The target is a polyketide cyclase / dehydrase and lipid transport protein from an unclassified Streptomyces, or possibly one domain of it.

Target sequence: MQLTMSRLSVPSRTPLPEGLDAELREAGVFWDAVRVPGDSGERVLAVLDDDCGAVIRDACNRTVYFMVRPGAADAWRFPVEARVRVLGTGCYVVVPPPHCDRWAAVFWARPVVNGRVLTRSRRLHAVIQNVVAGASAR

Starting minibinder: MSEEILEKLKEKFPELRELFEKYDEIISSGKGVSESDLKKLERDFETFKQAIKNSDPEEINQHISFFRKKLEKLQ

Predicted starting complex, target first:
């Protein structure tokens, strides 16, 4: 078998960074990401409470990323104004290290607990739909 | 090609052009940076280029901030 650096450009051997630094990681390998912005993202977090996997917060852009099984969100549909984005293969997310500083631009809103990275996709889908539908009705 | 996409991104995000120039300076000079750190930076830059090609504006801003900090750590 031949392995070159270009073939090793599938660089993620773990779901998340293990060192001290954040990493720019490609979705579609161990997880897909679902970005939910602003107040809607925070409401989804609150409704899920502790019934979720790890969640990334991007403080500068005021948005959160949930992680789901690759492909699980491909058929999800939301109103365009909700600005929900599903990030799969070819998309990248800055992923914080396990113990990141609060002054980092990106940090864990929900850390990994007992190895749980993924949020159950049907649960996440239902919660997002409910939150964005409520926002639209207002 | 992909270079055309990157040039359009540099026009829309001037900070991106500054990052590419700074990267080129560090790679060309190598001053004060170990060979292993330079090789790692080259890999990180390739990842960064792939990331920004498929990103929307919020993601591009996140990626720019991330890579700028990587360059600053080498200074």
């Amino acid at each position: 078998m031949q392995l070159t650096m270009s073939r090793l450009s599938v660089p993620s051997r773990t779901p998340l960074p293990e060192g001290l630094d954040a990493e720019l990681r490609e979705a579609g390998v161990f997880w897909d990401a679902v970005r939910v912005p602003g107040d809607s993202g925070e409401r989804v977090l609150a409704v899920l409470d502790d019934d979720c996997g790890a969640v990334i917060r991007d403080a500068c852009n005021r948005t959160v990323y949930f992680m789901v099984r690759p492909g699980a969100a491909d058929a999800w549909r939301f109103p365009v104004e909700a600005r929900v984005r599903v990030l799969g293969t070819g998309c990248y997310v800055v992923v914080p290290p396990p113990h990141c500083d609060r002054w980092a631009a990106v940090f864990w809103a929900r850390p990994v607990v007992n190895g749980r990275v993924l949020t159950r996709s049907r649960r996440l889908h239902a919660v997002i739909q409910n939150v964005v539908a409520g926002a639209s009705a207002r | 090609m992909s270079e055309e996409i990157l040039e359009k991104l540099k026009e829309k995000f001037p900070e991106l052009r500054e990052l590419f120039e700074k990267y080129d300076e560090i790679i060309s000079s190598g001053k004060g940076v170990s060979e292993s750190d330079l090789k790692k930076l080259e890999r990180d830059f390739e990842t960064f280029k792939q990331a920004i090609k498929n990103s929307d504006p919020e993601e591009i801003n996140q990626h720019i901030s991330f890579f700028r900090k990587k360059l600053e750590k080498l200074q």

All structures and binding effects here come from computation, not experiment.

## Variant 1: N54Q

Problem: What does N54Q, in the binder's helix 3, do to the starting design?

Solution: The variant is predicted to bind far worse and has no reliable pose. N54 hydrogen-bonds through its backbone to target R85, rests on target G90 and hydrogen-bonds to that glycine's backbone. Glutamine's extra carbon probably puts the amide out of register. The starting design remains the current lead.

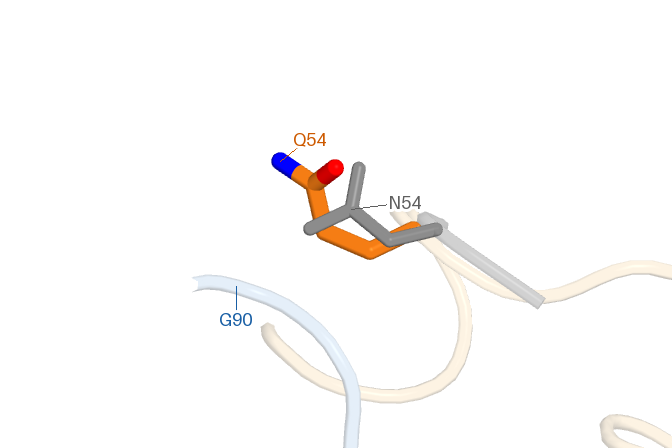
N54Q near target G90, with the old side chain gray, the new one orange and target residues blue. In every panel, a dashed line is a polar contact in that particular model; a bond that most other predictions lack is treated as absent in the text.

## Variant 2: A51E/E59L

Problem: How does A51E/E59L, in helix 3 and the following loop, fare?

Solution: Predicted binding is far worse, with no dependable placement, so neither edit is kept. A51 lies against target L24 and Y92, an awkward place for a larger, charged group. E59 forms salt bridges with target R35 and R85, which leucine cannot make. Either edit could be responsible.

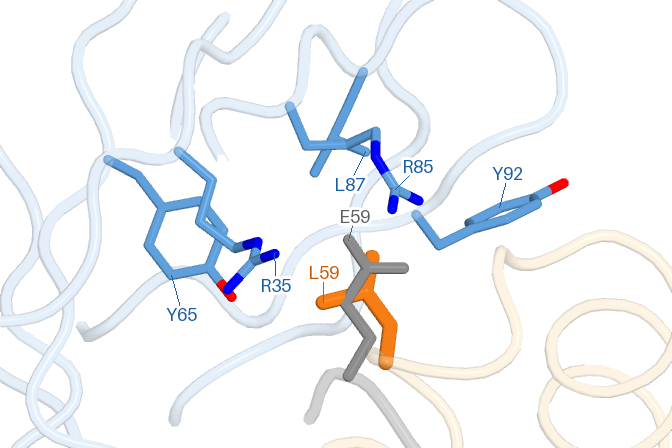
E59L with target R35, Y65, R85, L87 and Y92.

## Variant 3: E58L/F66I

Problem: What follows from E58L/F66I, in the loop and helix 4?

Solution: This pair is predicted to bind far worse and is dropped. Binder E58 pairs with target R35 and R83, while F66 covers target A22, E23, L24 and V94. Isoleucine may be too short to span that patch, but without a trustworthy pose or separate edits, the cause is uncertain.

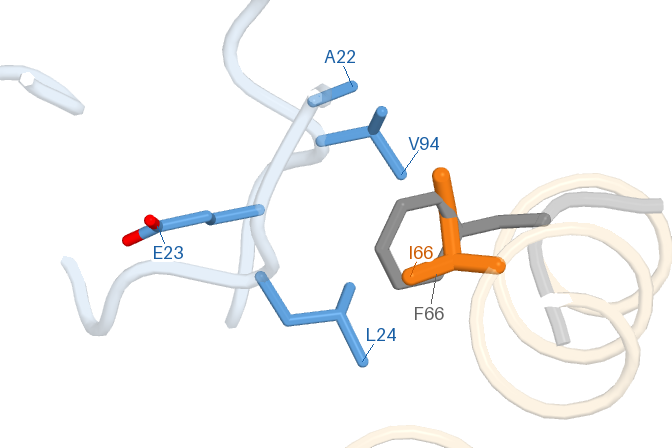
F66I beside target A22, E23, L24 and V94.

## Variant 4: Q62T

Problem: What is the effect of Q62T in helix 4?

Solution: It is predicted to bind better and becomes the current lead. Threonine keeps the hydrogen bond to target D58 and the packing on V94. It gives up V106 and the bond to V94's backbone, but adds packing on target D58 and a hydrogen bond to target N61. A compact polar side chain seems to fit well, perhaps because it has less flexibility to lose.

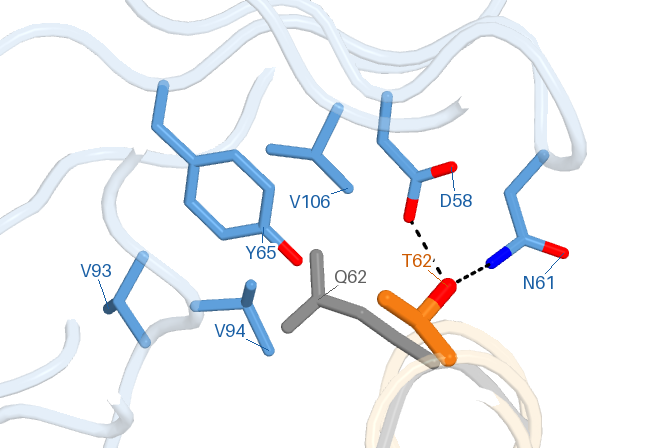
Q62T among target D58, N61, V94 and V106.

## Variant 5: N54K/E58H

Problem: How does N54K/E58H compare with the current lead?

Solution: The variant is predicted to bind worse and is set aside. K54 still touches target G90 but loses the hydrogen bond to its backbone. H58 stays against target R35 without the salt bridges to R35 and R83. Binder D56 gains a salt bridge with target R85, apparently too little to compensate.

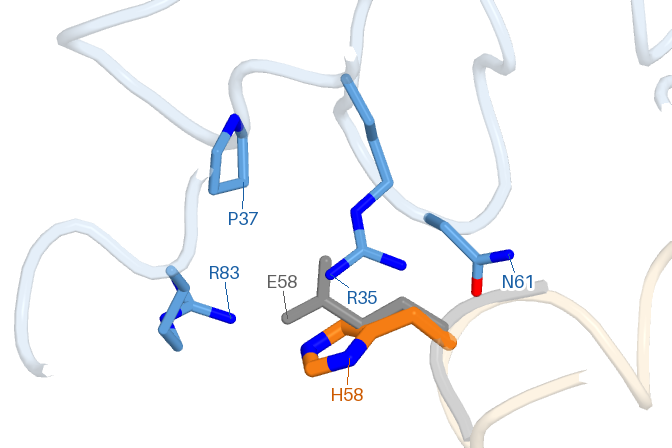
E58H with target R35, P37, N61 and R83.

## Variant 6: N54Q/D56N

Problem: What happens with N54Q/D56N?

Solution: The model has it binding far worse, and the current lead stands. Q54 keeps its backbone bond to target R85 but misses the hydrogen bond to G90. Neutral N56 rests on R85 and loses the salt bridge with target R35. N54Q was already damaging alone, so the cost of D56N is unclear.

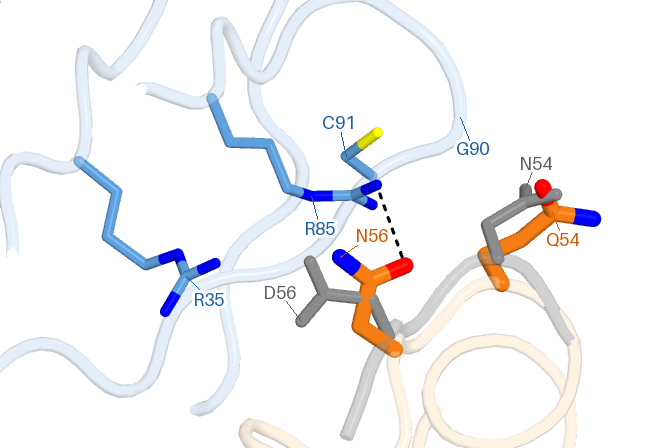
N54Q/D56N near target R35, R85, G90 and C91.

## Variant 7: Q50K/E58L

Problem: What does Q50K/E58L, in helix 3 and the loop, bring?

Solution: Predicted binding is better, and both edits enter the current lead. K50 lies on target Y92 as glutamine did. L58 trades salt bridges for packing across target R35, P37 and R83, keeping its backbone bond to target N61. Proline and the carbon stems of arginines can make a good seat for leucine, though Q50K may share the credit. F66I now looks the likelier problem in variant 3.

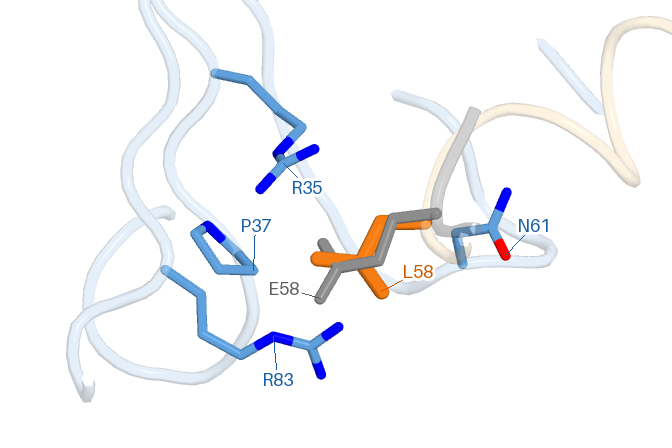
E58L beside target R35, P37, N61 and R83.

## Variant 8: K39E/H63A

Problem: Where does K39E/H63A, in helices 3 and 4, leave the design?

Solution: It is predicted to bind worse and is not kept. Binder position 39 has no lasting target contact in either form. H63 packs on target L24 and hydrogen-bonds to Y92's backbone, whereas alanine only grazes V94. Binder F48 now meets L24, but L58 slips off target P37 and R83. Losing the histidine is the likelier cause.

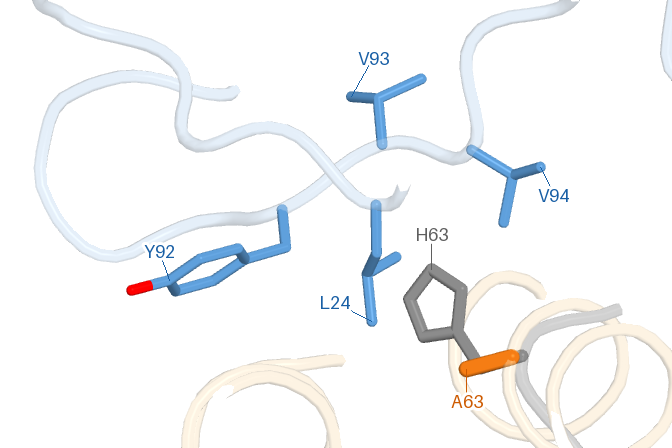
H63A with target L24, Y92, V93 and V94.

## Variant 9: P57D/L58Y

Problem: What comes of the neighboring loop edits P57D/L58Y?

Solution: Predicted binding is about the same, so the current lead stays. Position 57 only brushes target N61 either way. Y58 reproduces leucine's packing on target R35, P37 and R83, suggesting room for a ring. Binder E59 shifts its packing from target R85 to Y65 and L87, and hydrogen-bonds to Y65.

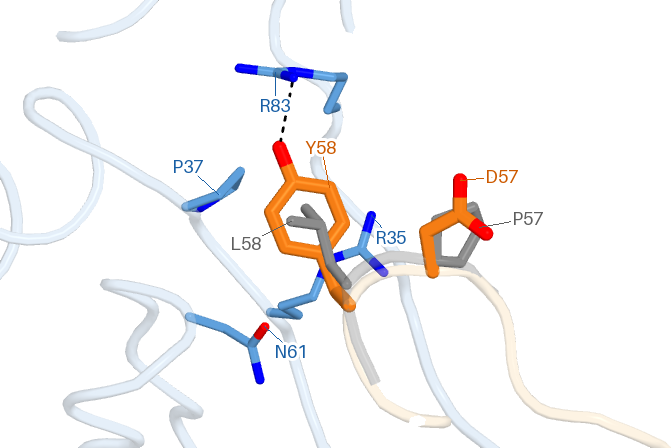
P57D/L58Y near target R35, P37, N61 and R83.

## Variant 10: D56E/T62H

Problem: How does the design respond to D56E/T62H?

Solution: Far worse binding is predicted, and the pair is discarded. E56 keeps the salt bridge with target R35 and adds R85. H62 reaches target A105 and V106 but loses the hydrogen bond to target N61. Binder L58 also leaves R35, and H63 loses its bond to target Y92. The bulky ring may be displacing its neighbors.

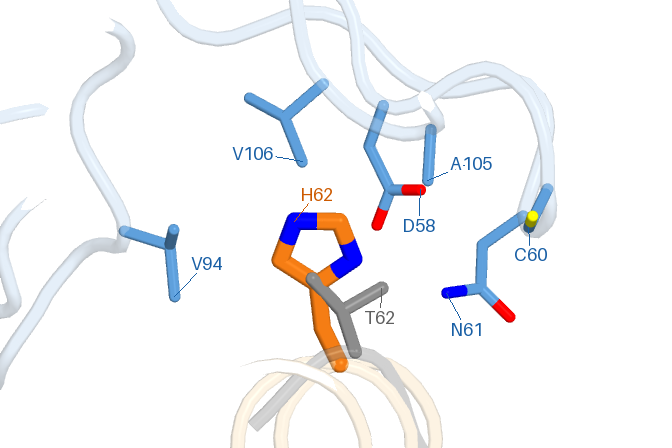
T62H among target D58, N61, V94, A105 and V106.

## Variant 11: S55N/E59Q

Problem: What do the loop edits S55N/E59Q change?

Solution: This variant is predicted to bind worse and goes no further. Position 55 loses only a faint touch on target R85. Q59 replaces salt bridges to target R35 and R85 with hydrogen bonds to Y65 and Y92's backbone. Binder D56 picks up R85, but N54 loses its bond to R85 and H63 its bond to Y92. The charge at 59 probably helps anchor the loop.

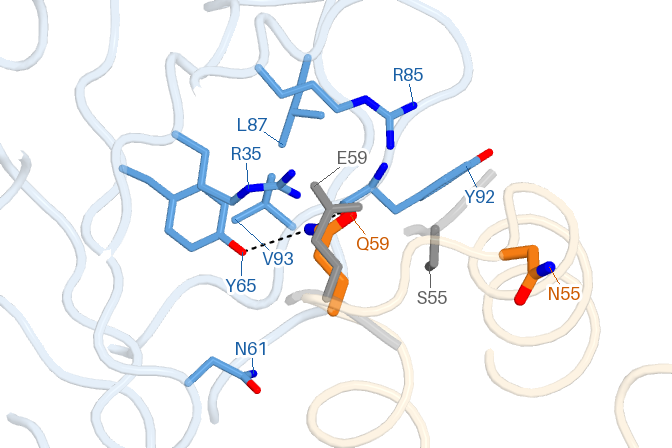
S55N/E59Q with target R35, Y65, R85 and Y92.

## Variant 12: F48M/F66L

Problem: What results from F48M/F66L, in helices 3 and 4?

Solution: The prediction is far worse binding, with no credible pose, and the current lead is unchanged. F48 only skims target L24, while F66 spreads over target A22, E23, L24 and V94. As with isoleucine, losing the broad ring at 66 is a plausible cause, though F48M could also disturb the binder's own packing.

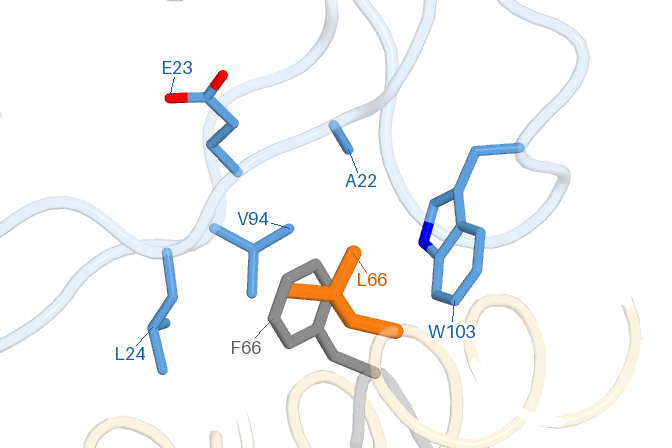
F66L near target A22, E23, L24, V94 and W103.

## Variant 13: N61R

Problem: What does N61R do in the binder's helix 4?

Solution: It makes little difference to predicted binding and is not adopted. Neither side chain holds a contact with the target, so the added charge has no evident partner.

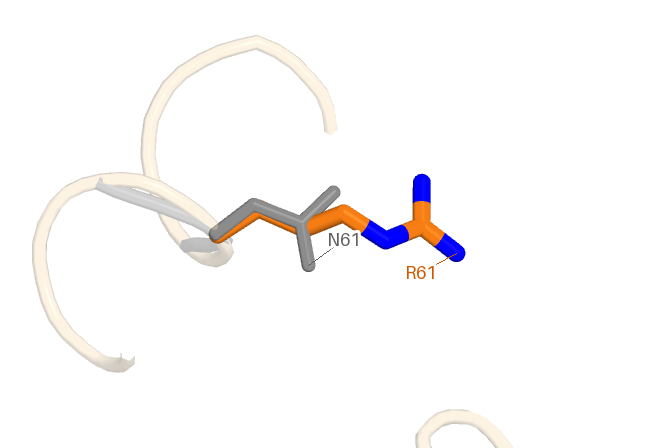
N61R on the binder, with no target residue near enough to draw.

## Variant 14: D56E/K73E

Problem: How does D56E/K73E, in the loop and helix 4, turn out?

Solution: It is predicted to bind about as well as the current lead, which stays. E56 pairs with target R35 and R85, while E73 loses lysine's salt bridge with target D21. Either both effects are small or they cancel. That D56E is tolerated here points to T62H as the trouble in variant 10.

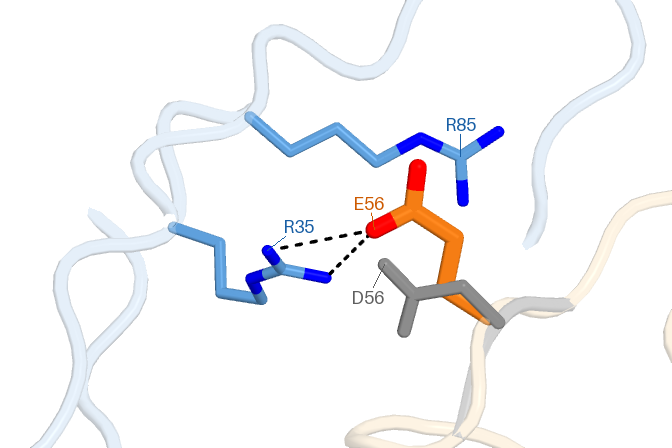
D56E beside target R35 and R85.

## Variant 15: D56L

Problem: What is the outcome of D56L in the loop?

Solution: The variant is predicted to bind far worse, finds no reliable pose and is dropped. Leucine cannot replace aspartate's salt bridge with target R35. Together with the glutamate and asparagine variants, this suggests that negative charge matters more here than exact length.

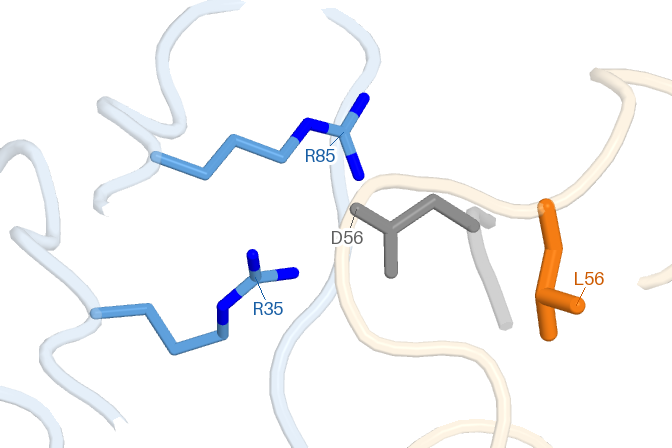
D56L, overlaid on the current lead's pose, with target R35 and R85.

## Variant 16: S55A/F66W

Problem: What does S55A/F66W, in the loop and helix 4, yield?

Solution: Better binding is predicted, making this the current lead. A55 grazes target R85 just as serine did. W66 keeps the packing on target A22, E23, L24 and V94 and adds a hydrogen bond to A22's backbone, presumably through its ring NH. That is the likelier source of the gain, although the edits are not tested separately.

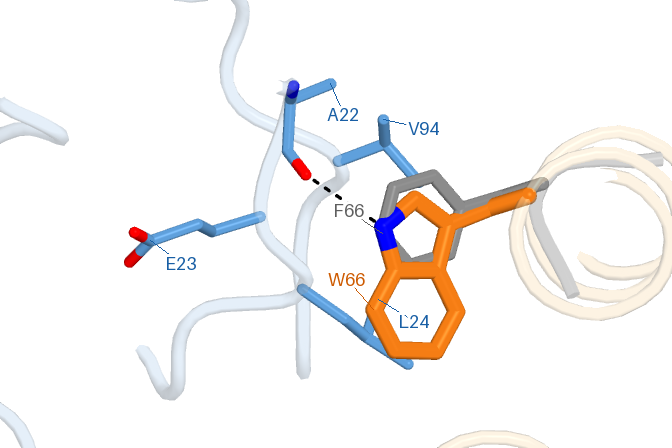
F66W against target A22, E23, L24 and V94.

## Variant 17: A51R/L58Y

Problem: How does A51R/L58Y, in helix 3 and the loop, perform?

Solution: It is predicted to bind far worse, without a convincing pose, and is not kept. Y58 was tolerated on target R35, P37 and R83 in variant 9, so suspicion falls on A51R. Like glutamate, arginine probably brings too much bulk and charge to alanine's spot against target L24 and Y92.

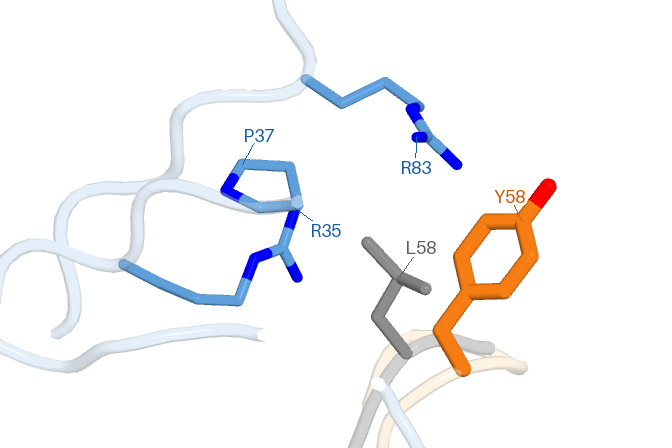
L58Y, overlaid on the current lead's pose, with target R35, P37 and R83.

## What this target favors

The best design is variant 16, carrying Q50K/S55A/E58L/Q62T/F66W. It has a confidently modelled interface and is predicted to bind far better than the start.

Final sequence: MSEEILEKLKEKFPELRELFEKYDEIISSGKGVSESDLKKLERDFETFKKAIKNADPLEINTHISWFRKKLEKLQ

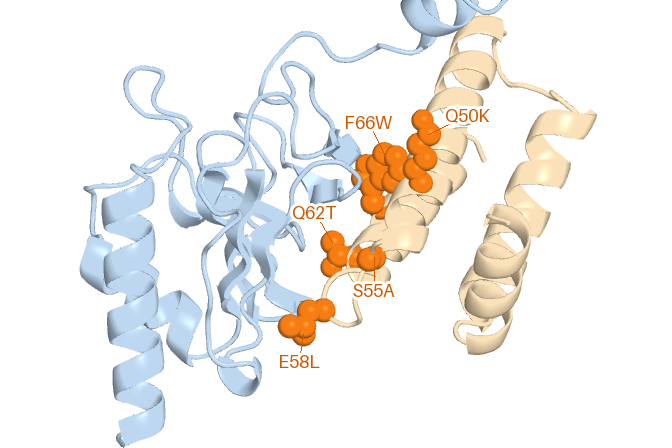
The final complex, with the target pale blue, the binder pale orange and side chains that differ from the start as orange spheres.

In the binder's helix 3, the predictions favor a small residue at 51, which joins T47 and K50 on the target's L24 and Y92 surface, and asparagine at 54 to meet target G90. In the loop, they favor acids at 56 and 59 facing target R35 and R85. Position 58 can do without charge, with leucine or tyrosine lying across target R35, P37 and R83.

In helix 4, they favor compact, polar threonine at 62 beside target D58 and N61, and histidine at 63 for target L24 and Y92. Position 66 appears to want a broad aromatic, preferably tryptophan, over target A22 to L24 and V94. Binder positions 57, 61 and 73 seem more forgiving.

The predictions argue against large charged residues at 51, longer side chains at 54, neutralizing 56 or 59, a ring at 62, alanine at 63 and aliphatic residues at 66. Apart from N54Q and D56L, these cautions rest on paired edits and are less certain.